The target was HsaB, the reductase subunit of an actinomycete flavin-dependent monooxygenase.

Target sequence: MTATAAIDAARFRAVLGHFCTGVAVVTGHDGTSPVGFACQSFAALSLDPPLVLFCPAKTSGSWPVIERSGSFAVNVLSEEQQELSAVFGARGVDKFATVDWYAGPSGSPVLRGALTWLDCDVETVHEAGDHYVVIGRVRALGAESPDHGSPLLFYRGRYAATRPRTEVERLFSWPRPDDWL

Starting antibody Fv, numbered sequentially along each chain: VH: QVQLQESGPGLVKPSETLSLTCTVSGGSLSEEDTYWGWIRQPPGKGLEWIGSIFFGAYPNYNPSLKSRVTISVDTSKNQFSLKMNSMTAADTAVYYCARDYQLRSKGSGSNSYNAFDYWGQGTLVTVSS VL: QSALTQPPSVSGAPGQRVAISCTGSSANIGLGLTVHWYQQLPRTAPKLLIYGNKYRTSGVPDRFSGSQSGTSASLVITGLQPEDEADYFCQSYLFRTRLYVFGTGTKVTVL

Modelled complex:
């Protein structure tokens, strides 16, 4: 009988799934071919300098390409991009043959229809268990446009979406806490 | 057809700020896959890239000019602008705005090339007292 | 800030072949240089002739051709015509630094 002190992976995922995230696709290039993978571990890290992070698995096929190139893009997905997220979560397919994209400033793919994007250099990489923590330095940002729609969310193992704001929510703007980004 | 037209003063005094505007017609500054650039050419000399802006992104600047240059966009007027501080006689040049639409190789699909396919007529800016 | 070097001038008689080189330093360019070419007629704006080393833009005669090998690229004009007398510039985009770099320029003279 394994002690209940050991954290079961299925239970760990189930509990952590209550923390809703956005969904991103991290993309890069090897000089000839694009790579990319779906990611929920993206976070903003710093305003000055402008830093972000994401956590690729050590088994990722795409991360070694990004590490060698030294640059990547983060594509923040809209609620209408569930299928695109599934494409980038799969293995053994040519992900970019069926996806509409263009080269961003670093050459890393920007996926059309994304809410926005960031173009980054790899700044620091830390090993952390079965993943890396990758810190990226933001070099360029995509547009802020009210026409881009609502985010794709991930909650308890399922894709989710925001709801329309109520009239009260539209009329009020709560102050952002001073120590948030 | 996309057309670009530079506008601004033809004469600037030393130490003052140059301000130029490029008006785009037949296309939109909001195109996701397009860069908008400023390039200059001193009389009888070569082309020097000043800076470019990708839609909604930070401008990228020539490192030799970065401390003096600001590029901005006004999407409501479909215009992008150049400001260059602390002008000297060495800054006398024809100033061009140009579009970099990410050209793709014929038949290759996903490759893109960063070249300036449309240019404005250029405007001569003279720095003199 | 010229990472791309061109000869200052080349010349040829009508009908002849001229070639213009565009060379990057191995430290800045490495292998796989991608180059674009512009023609600038007197007192006019530059015009894109060739992109992606070898692809002609619409309306450019096939006597203009481009190629690339190693850290060097070349623009070749065959059947030289008087109207080809112009300045020619190469240009590249450096993805790692996100910079546009123009060559030093070449004046083509038709004798």
């Amino acid at each position: 009988m394994t002690a209940t002190a050991a954290i079961d992976a299925a239970r760990f995922r189930a509990v952590l799934g209550h923390f809703c995230t956005g969904v991103a696709v991290v993309t890069g290039h090897d000089g000839t071919s694009p790579v990319g993978f779906a990611c929920q571990s993206f976070a903003a890290l710093s305003l000055d300098p402008p830093l972000v992070l994401f956590c690729p698995a050590k088994t990722s096929g795409s991360w070694p390409v990004i590490e060698r190139s030294g640059s990547f893009a983060v594509n923040v997905l809209s609620e209408e991009q569930q299928e695109l997220s599934a494409v980038f979560g799969a293995r053994g397919v040519d992900k970019f043959a069926t996806v509409d994209w263009y080269a961003g400033p670093s050459g890393s793919p920007v996926l059309r229809g994304a809410l926005t994007w960031l173009d980054c250099d790899v700044e620091t990489v830390h090993e952390a268990g079965d993943h890396y923590v990758v810190i990226g330095r933001v070099r360029a940002l995509g547009a802020e446009s009210p026409d881009h729609g609502s985010p794709l969310l991930f909650y308890r193992g399922r894709y989710a979406a925001t709801r329309p704001r109520t009239e009260v929510e539209r009329l009020f703007s709560w102050p952002r806490p001073d120590d948030w980004l | 057809q996309v057309q670009l037209q530079e506008s601004g003063p033809g004469l600037v005094k030393p130490s003052e700020t140059l301000s130029l505007t490029c008006t785009v017609s037949g296309g939109s500054l909001s195109e996701e896959d397009t860069y908008w650039g400023w390039i200059r050419q001193p009389p009888g000399k070569g082309l020097e890239w000043i800076g470019s802006i990708f839609f909604g992104a930070y401008p990228n600047y020539n490192p030799s000019l970065k401390s003096r240059v600001t590029i901005s966009v006004d999407t409501s007027k479909n215009q992008f602008s150049l400001k260059m501080n602390s002008m000297t006689a060495a800054d006398t040049a024809v100033y061009y705005c140009a579009r970099d639409y990410q050209l793709r190789s014929k038949g290759s699909g996903s490759n893109s090339y960063n070249a300036f396919d449309y240019w404005g007529q250029g405007t001569l800016v003279t720095v003199s007292s | 800030q010229s990472a791309l070097t061109q000869p200052p001038s080349v010349s040829g008689a009508p009908g002849q072949r001229v070639a213009i080189s565009c060379t990057g330093s191995s430290a800045n360019i490495g292998l796989g240089l991608t180059v674009h070419w512009y023609q600038q007629l007197p007192r006019t704006a530059p015009k894109l002739l060739i992109y992606g080393n070898k692809y002609r833009t619409s309306g450019v005669p096939d006597r203009f051709s481009g190629s690339q090998s190693g850290t060097s690229a070349s623009l070749v004009i065959t059947g030289l015509q008087p109207e080809d007398e112009a300045d020619y510039f190469c240009q590249s985009y450096l993805f790692r630094t996100r910079l546009y770099v123009f060559g030093t320029g070449t004046k083509v003279t038709v004798l």

All structures and mutational effects were obtained by computation, and none was measured.

The first candidate combined heavy Y35L and A57I and was computed to be unfavorable relative to the starting design, which remained the reference. Heavy Y35 had rested against target P105, whereas the leucine found no steady partner. The isoleucine likewise lost the marginal contact of heavy A57 with target L141, and the pose shifted. Aromatic rings stack well on proline, so losing the ring was a plausible cause, although it was not tested alone.

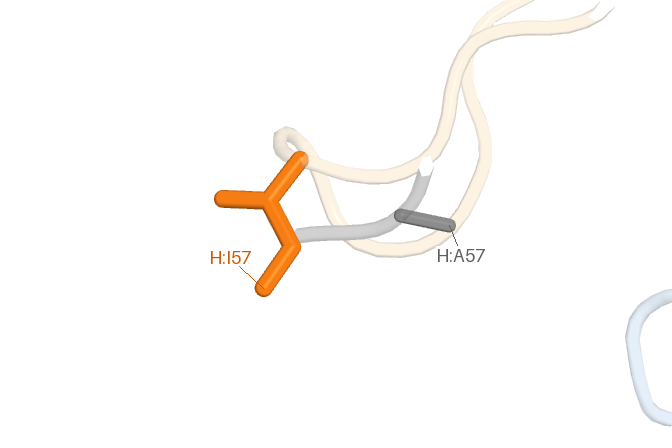
Heavy A57I, with the old binder overlaid on the new pose, the old side chain gray and the new one orange; target residues, otherwise blue, are too distant to appear. Dashes in these pictures mark polar contacts in a single prediction; the text counts only contacts that most of the models share.

Heavy F54Y with light R98Y was predicted to destabilize the complex severely and was discarded. In the reference, heavy F54 lay against target Y102 and W117, while light R98 formed salt bridges with target D119 and D121. The candidate could not be placed reliably, so its contacts were unknown. Either removing a cation from the acidic patch or adding a hydroxyl to the aromatic cluster may have been responsible.

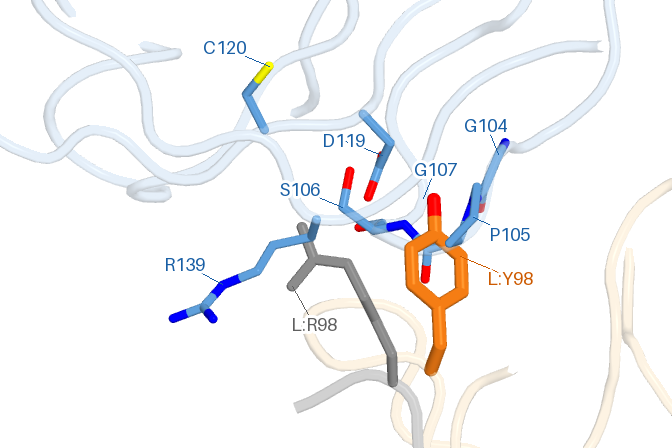
Light R98Y, overlaid on the earlier pose, with target P105, S106, D119 and R139.

A candidate carrying heavy Q102N, heavy S110K and light G30D was more likely to bind, by the model, and became the reference. Heavy Q102 had hydrogen-bonded to the backbone of target A103, whereas the shorter asparagine lay against target Y102. The pose shifted, and heavy Y35 gained hydrogen bonds to the target backbone at A103 and G104. Heavy S110 had packed against target W101, but the lysine only brushed this residue and its neighbors. Light D30 came just within reach of target R68, where glycine had made no steady contact. The gain may have reflected a better overall seating of the loops and could not be assigned to one mutation.

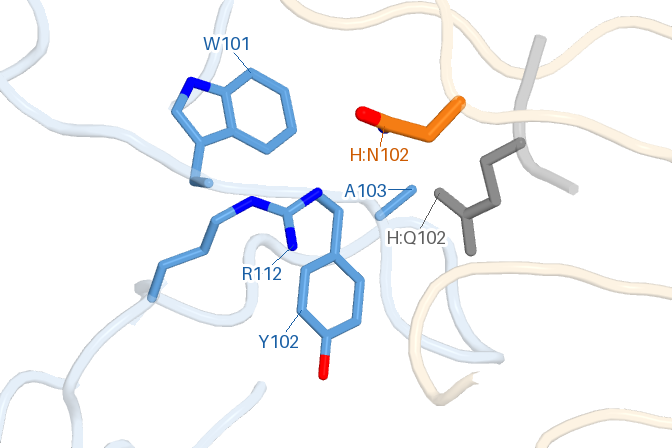
Heavy Q102N beside target W101, Y102, A103 and R112.

Introducing heavy R104T and light G32A was predicted to diminish binding greatly, and neither was retained. Heavy R104 had formed a salt bridge with target D100 and a hydrogen bond to the backbone of target W101, but the short, neutral threonine engaged nothing consistently. Light G32 had shared a main-chain hydrogen bond with target D30, whereas alanine merely grazed target G31 and T32. Glycine allows close approaches and backbone conformations that alanine does not, so both mutations could have contributed.

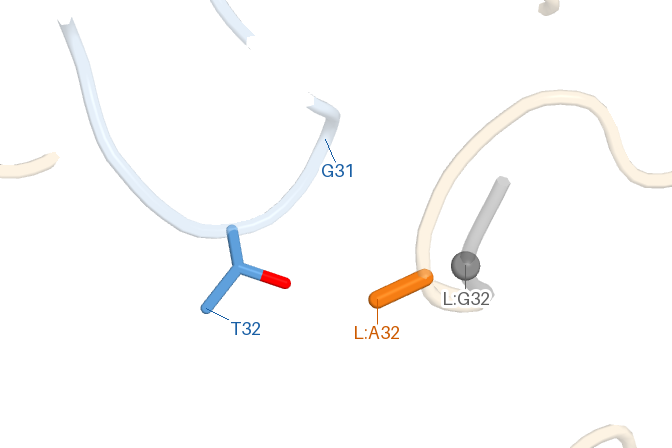
Light G32A near target G31 and T32, with the old binder overlaid on the new pose.

The combination of heavy Y35P, heavy N102I and light F95M was computed to be highly unfavorable and was rejected. No dependable pose emerged. In the reference, heavy Y35 covered target P105 and bonded to the adjacent backbone, heavy N102 met target Y102, and light F95 lay across target H29, G31 and G107. The loss of aromatic surface may have mattered, as may distortion of the heavy chain by proline.

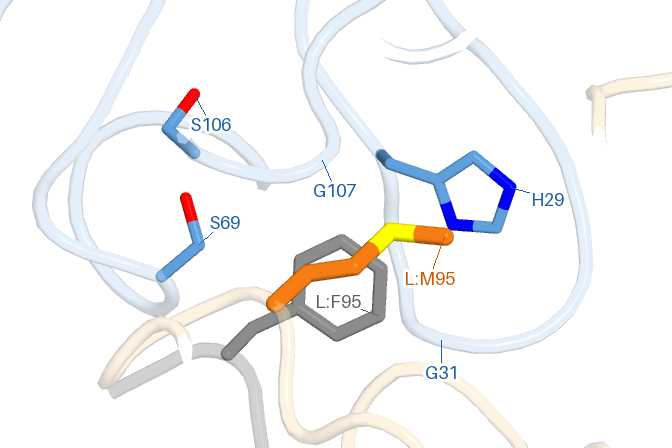
Light F95M, superposed on the earlier pose, with target H29, G31, S69, S106 and G107.

With heavy F55M, light L31N and light Y93S, the antibody was less likely to bind, by the model, and the reference stood. The methionine kept the contact of heavy F55 with target A143 and exchanged target G142 for W117. Light L31 had packed against target R68 and S69, whereas the asparagine hydrogen-bonded to target D30 and, through its backbone, to T32. Light S93 retained none of the tyrosine's hydrogen bonds to the backbone of target P105 and S106, presumably because it was too short. The new polar contacts apparently did not offset this loss and others in the light chain.

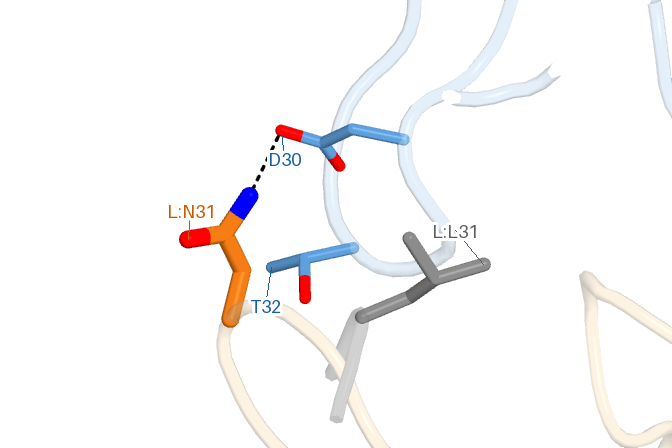
Light L31N with target D30 and T32, the old binder being superposed on the new pose.

Heavy Y58I and light F95D together were predicted to destabilize the complex strongly and were dropped. Heavy Y58 had packed against target A140 and hydrogen-bonded to the backbone of target L141, a bond that an isoleucine side chain cannot make. Aspartate at light 95 would have put a charge where a ring had covered target H29, G31 and G107. These explanations remained tentative because the candidate's pose was uncertain.

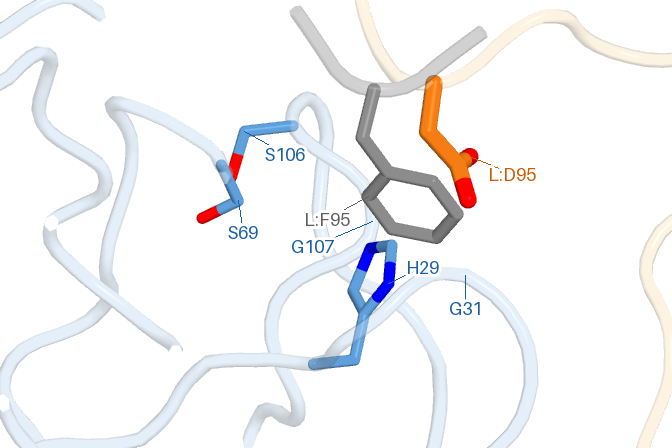
Light F95D among target H29, G31, S69, S106 and G107.

Pairing heavy F55Q with light F95Y was predicted to boost binding, and both mutations entered the reference. The tyrosine preserved the packing against target H29, G31 and G107 and added a hydrogen bond to H29. Heavy Q55 gave up the phenylalanine's packing against target G142 and A143 and only skimmed the surface. Elsewhere, heavy E32 gained a salt bridge with target R112, while heavy R104 lost its bond to target W101. A hydroxyl added to an intact ring offered the simplest explanation, though its effect was not isolated.

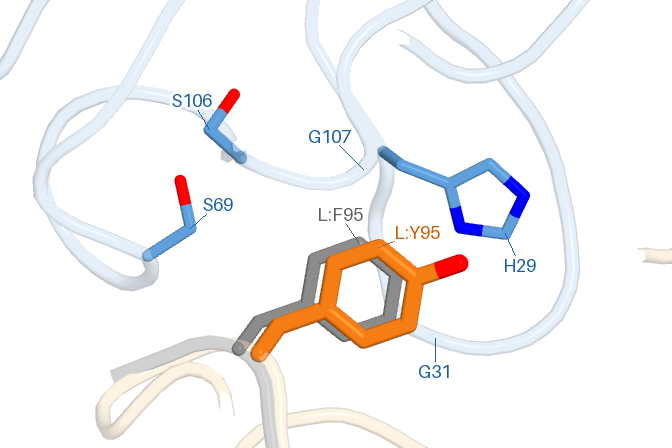
Light F95Y with target H29, G31, S69, S106 and G107.

The next candidate, heavy Y35F with light R98K, was computed to be favorable and replaced the reference. Heavy F35 still covered target P105 but no longer bonded to the backbone of target A103 and G104, suggesting that the ring mattered more than the hydroxyl. Light K98 kept the contact with target S106 and the salt bridge to D121, lost the bridge to D119, and no longer sat close to target R139. Relief of that repulsion may have helped. Meanwhile, heavy N60 replaced light Y93 as hydrogen-bond partner of the target P105 backbone.

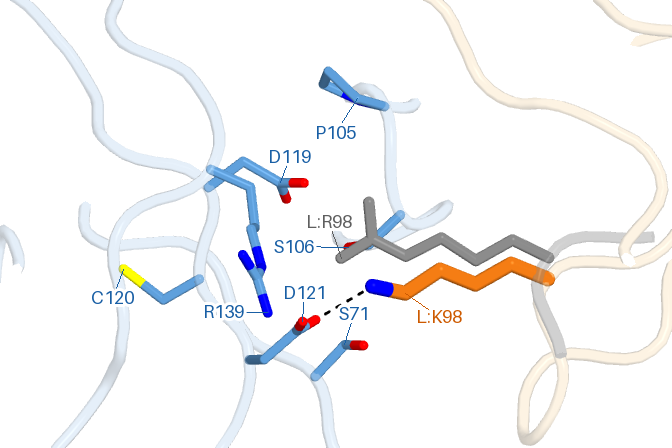
Light R98K near target S106, D119, D121 and R139.

Light T34Y and R96M made the antibody far less likely to bind, by the model, and were not kept. Light T34 and R96 had hydrogen-bonded to the backbone of target G31 and R68, respectively. The bulky tyrosine made no lasting contact, and the methionine lay against target R68 without a donor group to replace the bond. Light L31 also lost its packing against target D30 and R68, consistent with a loosening of this side of the interface.

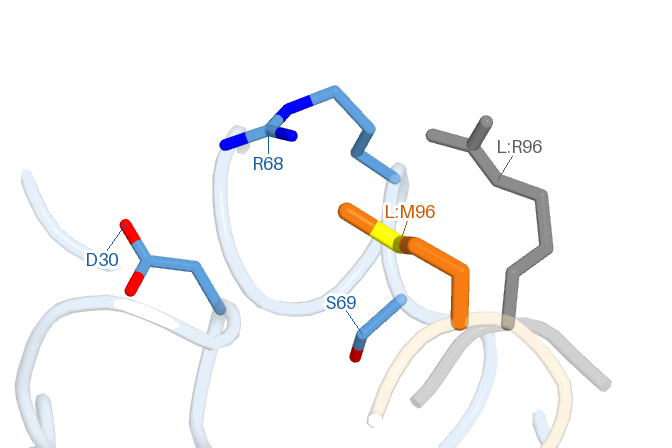
Light R96M beside target D30, R68 and S69.

Heavy S108P with light Y100H left predicted binding essentially unchanged, so the reference was retained. Heavy S108 had only grazed target A97, and the proline had no steady partner. Neither tyrosine nor histidine at light 100 engaged the target, which probably explained the tolerance.

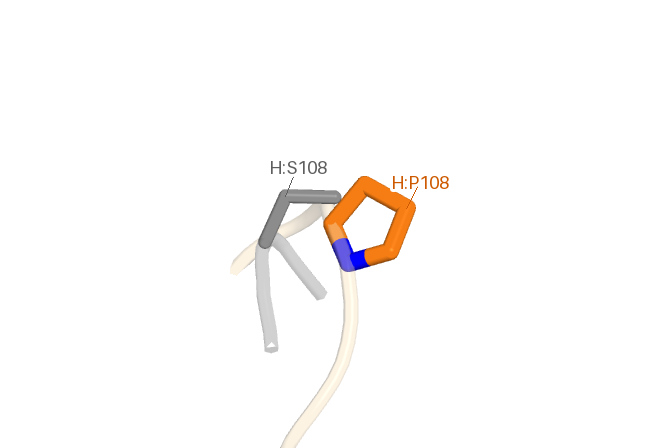
Heavy S108P, with no target residue near enough to be drawn.

A candidate bearing heavy Y101G, light N28Y and light Y100H was computed to be roughly neutral and was not adopted. None of these positions held a steady target contact before or after mutation. Heavy N102 lost its packing against target Y102 without evident cost, suggesting that this contact contributed little.

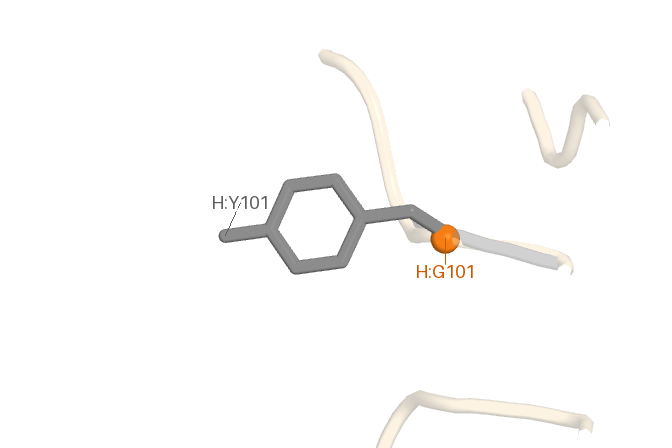
Heavy Y101G, with no target residue within drawing range.

Heavy S30T and R104Y were predicted neither to stabilize nor to destabilize the complex appreciably, and the reference was unchanged. Heavy 30 had no steady partner in either form. Heavy R104 had paired with target D100 and, in this reference, again bonded to the W101 backbone, but it lay near the like charge of target R112. The tyrosine kept the backbone bond and hydrogen-bonded to R112, while heavy K110 took over the salt bridge with D100. Such compensation may explain why tyrosine was tolerated when the earlier threonine-containing candidate was not.

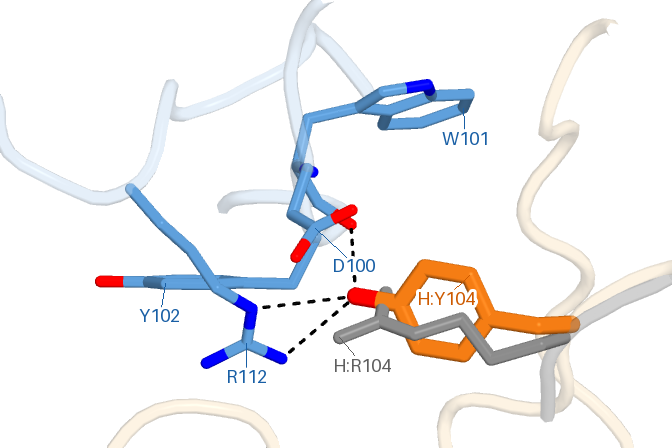
Heavy R104Y with target D100, W101, Y102 and R112.

Light T34D combined with light R96K was predicted to diminish binding sharply and was set aside. The hydrogen bonds to the backbone of target G31 and R68 gave way to glancing contacts, and heavy K110 and light L31 also lost interactions. Because lysine preserved the charge, the reach and bonding geometry of arginine may have been important. However, light 34 and 96 had again changed together, and either could have accounted for the loss.

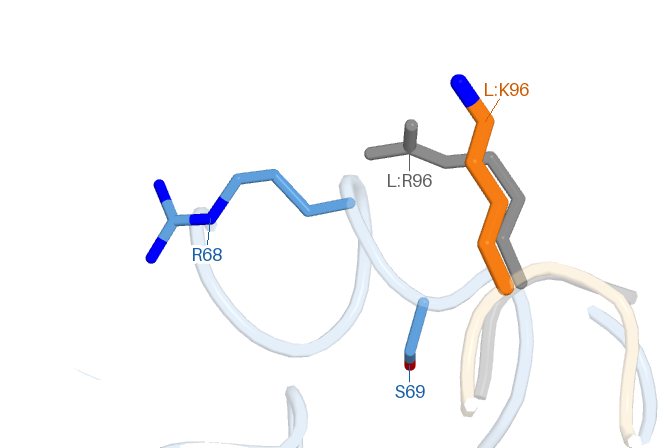
Light R96K near target R68 and S69.

The best design therefore carried heavy Y35F, F55Q, Q102N and S110K, together with light G30D, F95Y and R98K. By the model, it was far more likely to bind than the starting antibody, and its interface was predicted with confidence.

Final sequence: VH: QVQLQESGPGLVKPSETLSLTCTVSGGSLSEEDTFWGWIRQPPGKGLEWIGSIFQGAYPNYNPSLKSRVTISVDTSKNQFSLKMNSMTAADTAVYYCARDYNLRSKGSGKNSYNAFDYWGQGTLVTVSS VL: QSALTQPPSVSGAPGQRVAISCTGSSANIDLGLTVHWYQQLPRTAPKLLIYGNKYRTSGVPDRFSGSQSGTSASLVITGLQPEDEADYFCQSYLYRTKLYVFGTGTKVTVL

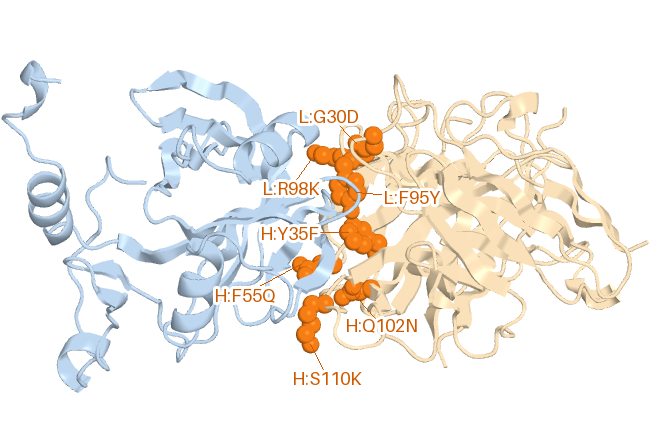
The final complex, with the target pale blue, the binder pale orange and side chains that differ from the start shown as orange spheres.

Overall, the predictions favored aromatic packing supported by hydrogen bonds to exposed target backbone. In the heavy chain, this meant a ring at 35 over target P105, phenylalanine at 54 against target Y102, P105 and W117, and tyrosine at 58 reaching target L141. In the light chain, it meant tyrosines at 93 and 95 facing target S106 and H29, and G32, T34 and R96 bonding to the backbone of target D30, G31 and R68. Complementary charges completed the modelled interface, with heavy E32 and D33 at target R112 and light K98 at target D121, clear of R139. Heavy 104 appeared to need a side chain long enough to bond to the target W101 backbone, whereas heavy 30, 101 and 108 and light 28 and 100 tolerated the changes tried. Since mutations were always combined, these preferences were inferences. The predictions weighed against candidates that removed the ring at heavy 35 or light 95, removed the positive charge at light 98, or disturbed the light-chain hydrogen bonds at 32, 34 and 96.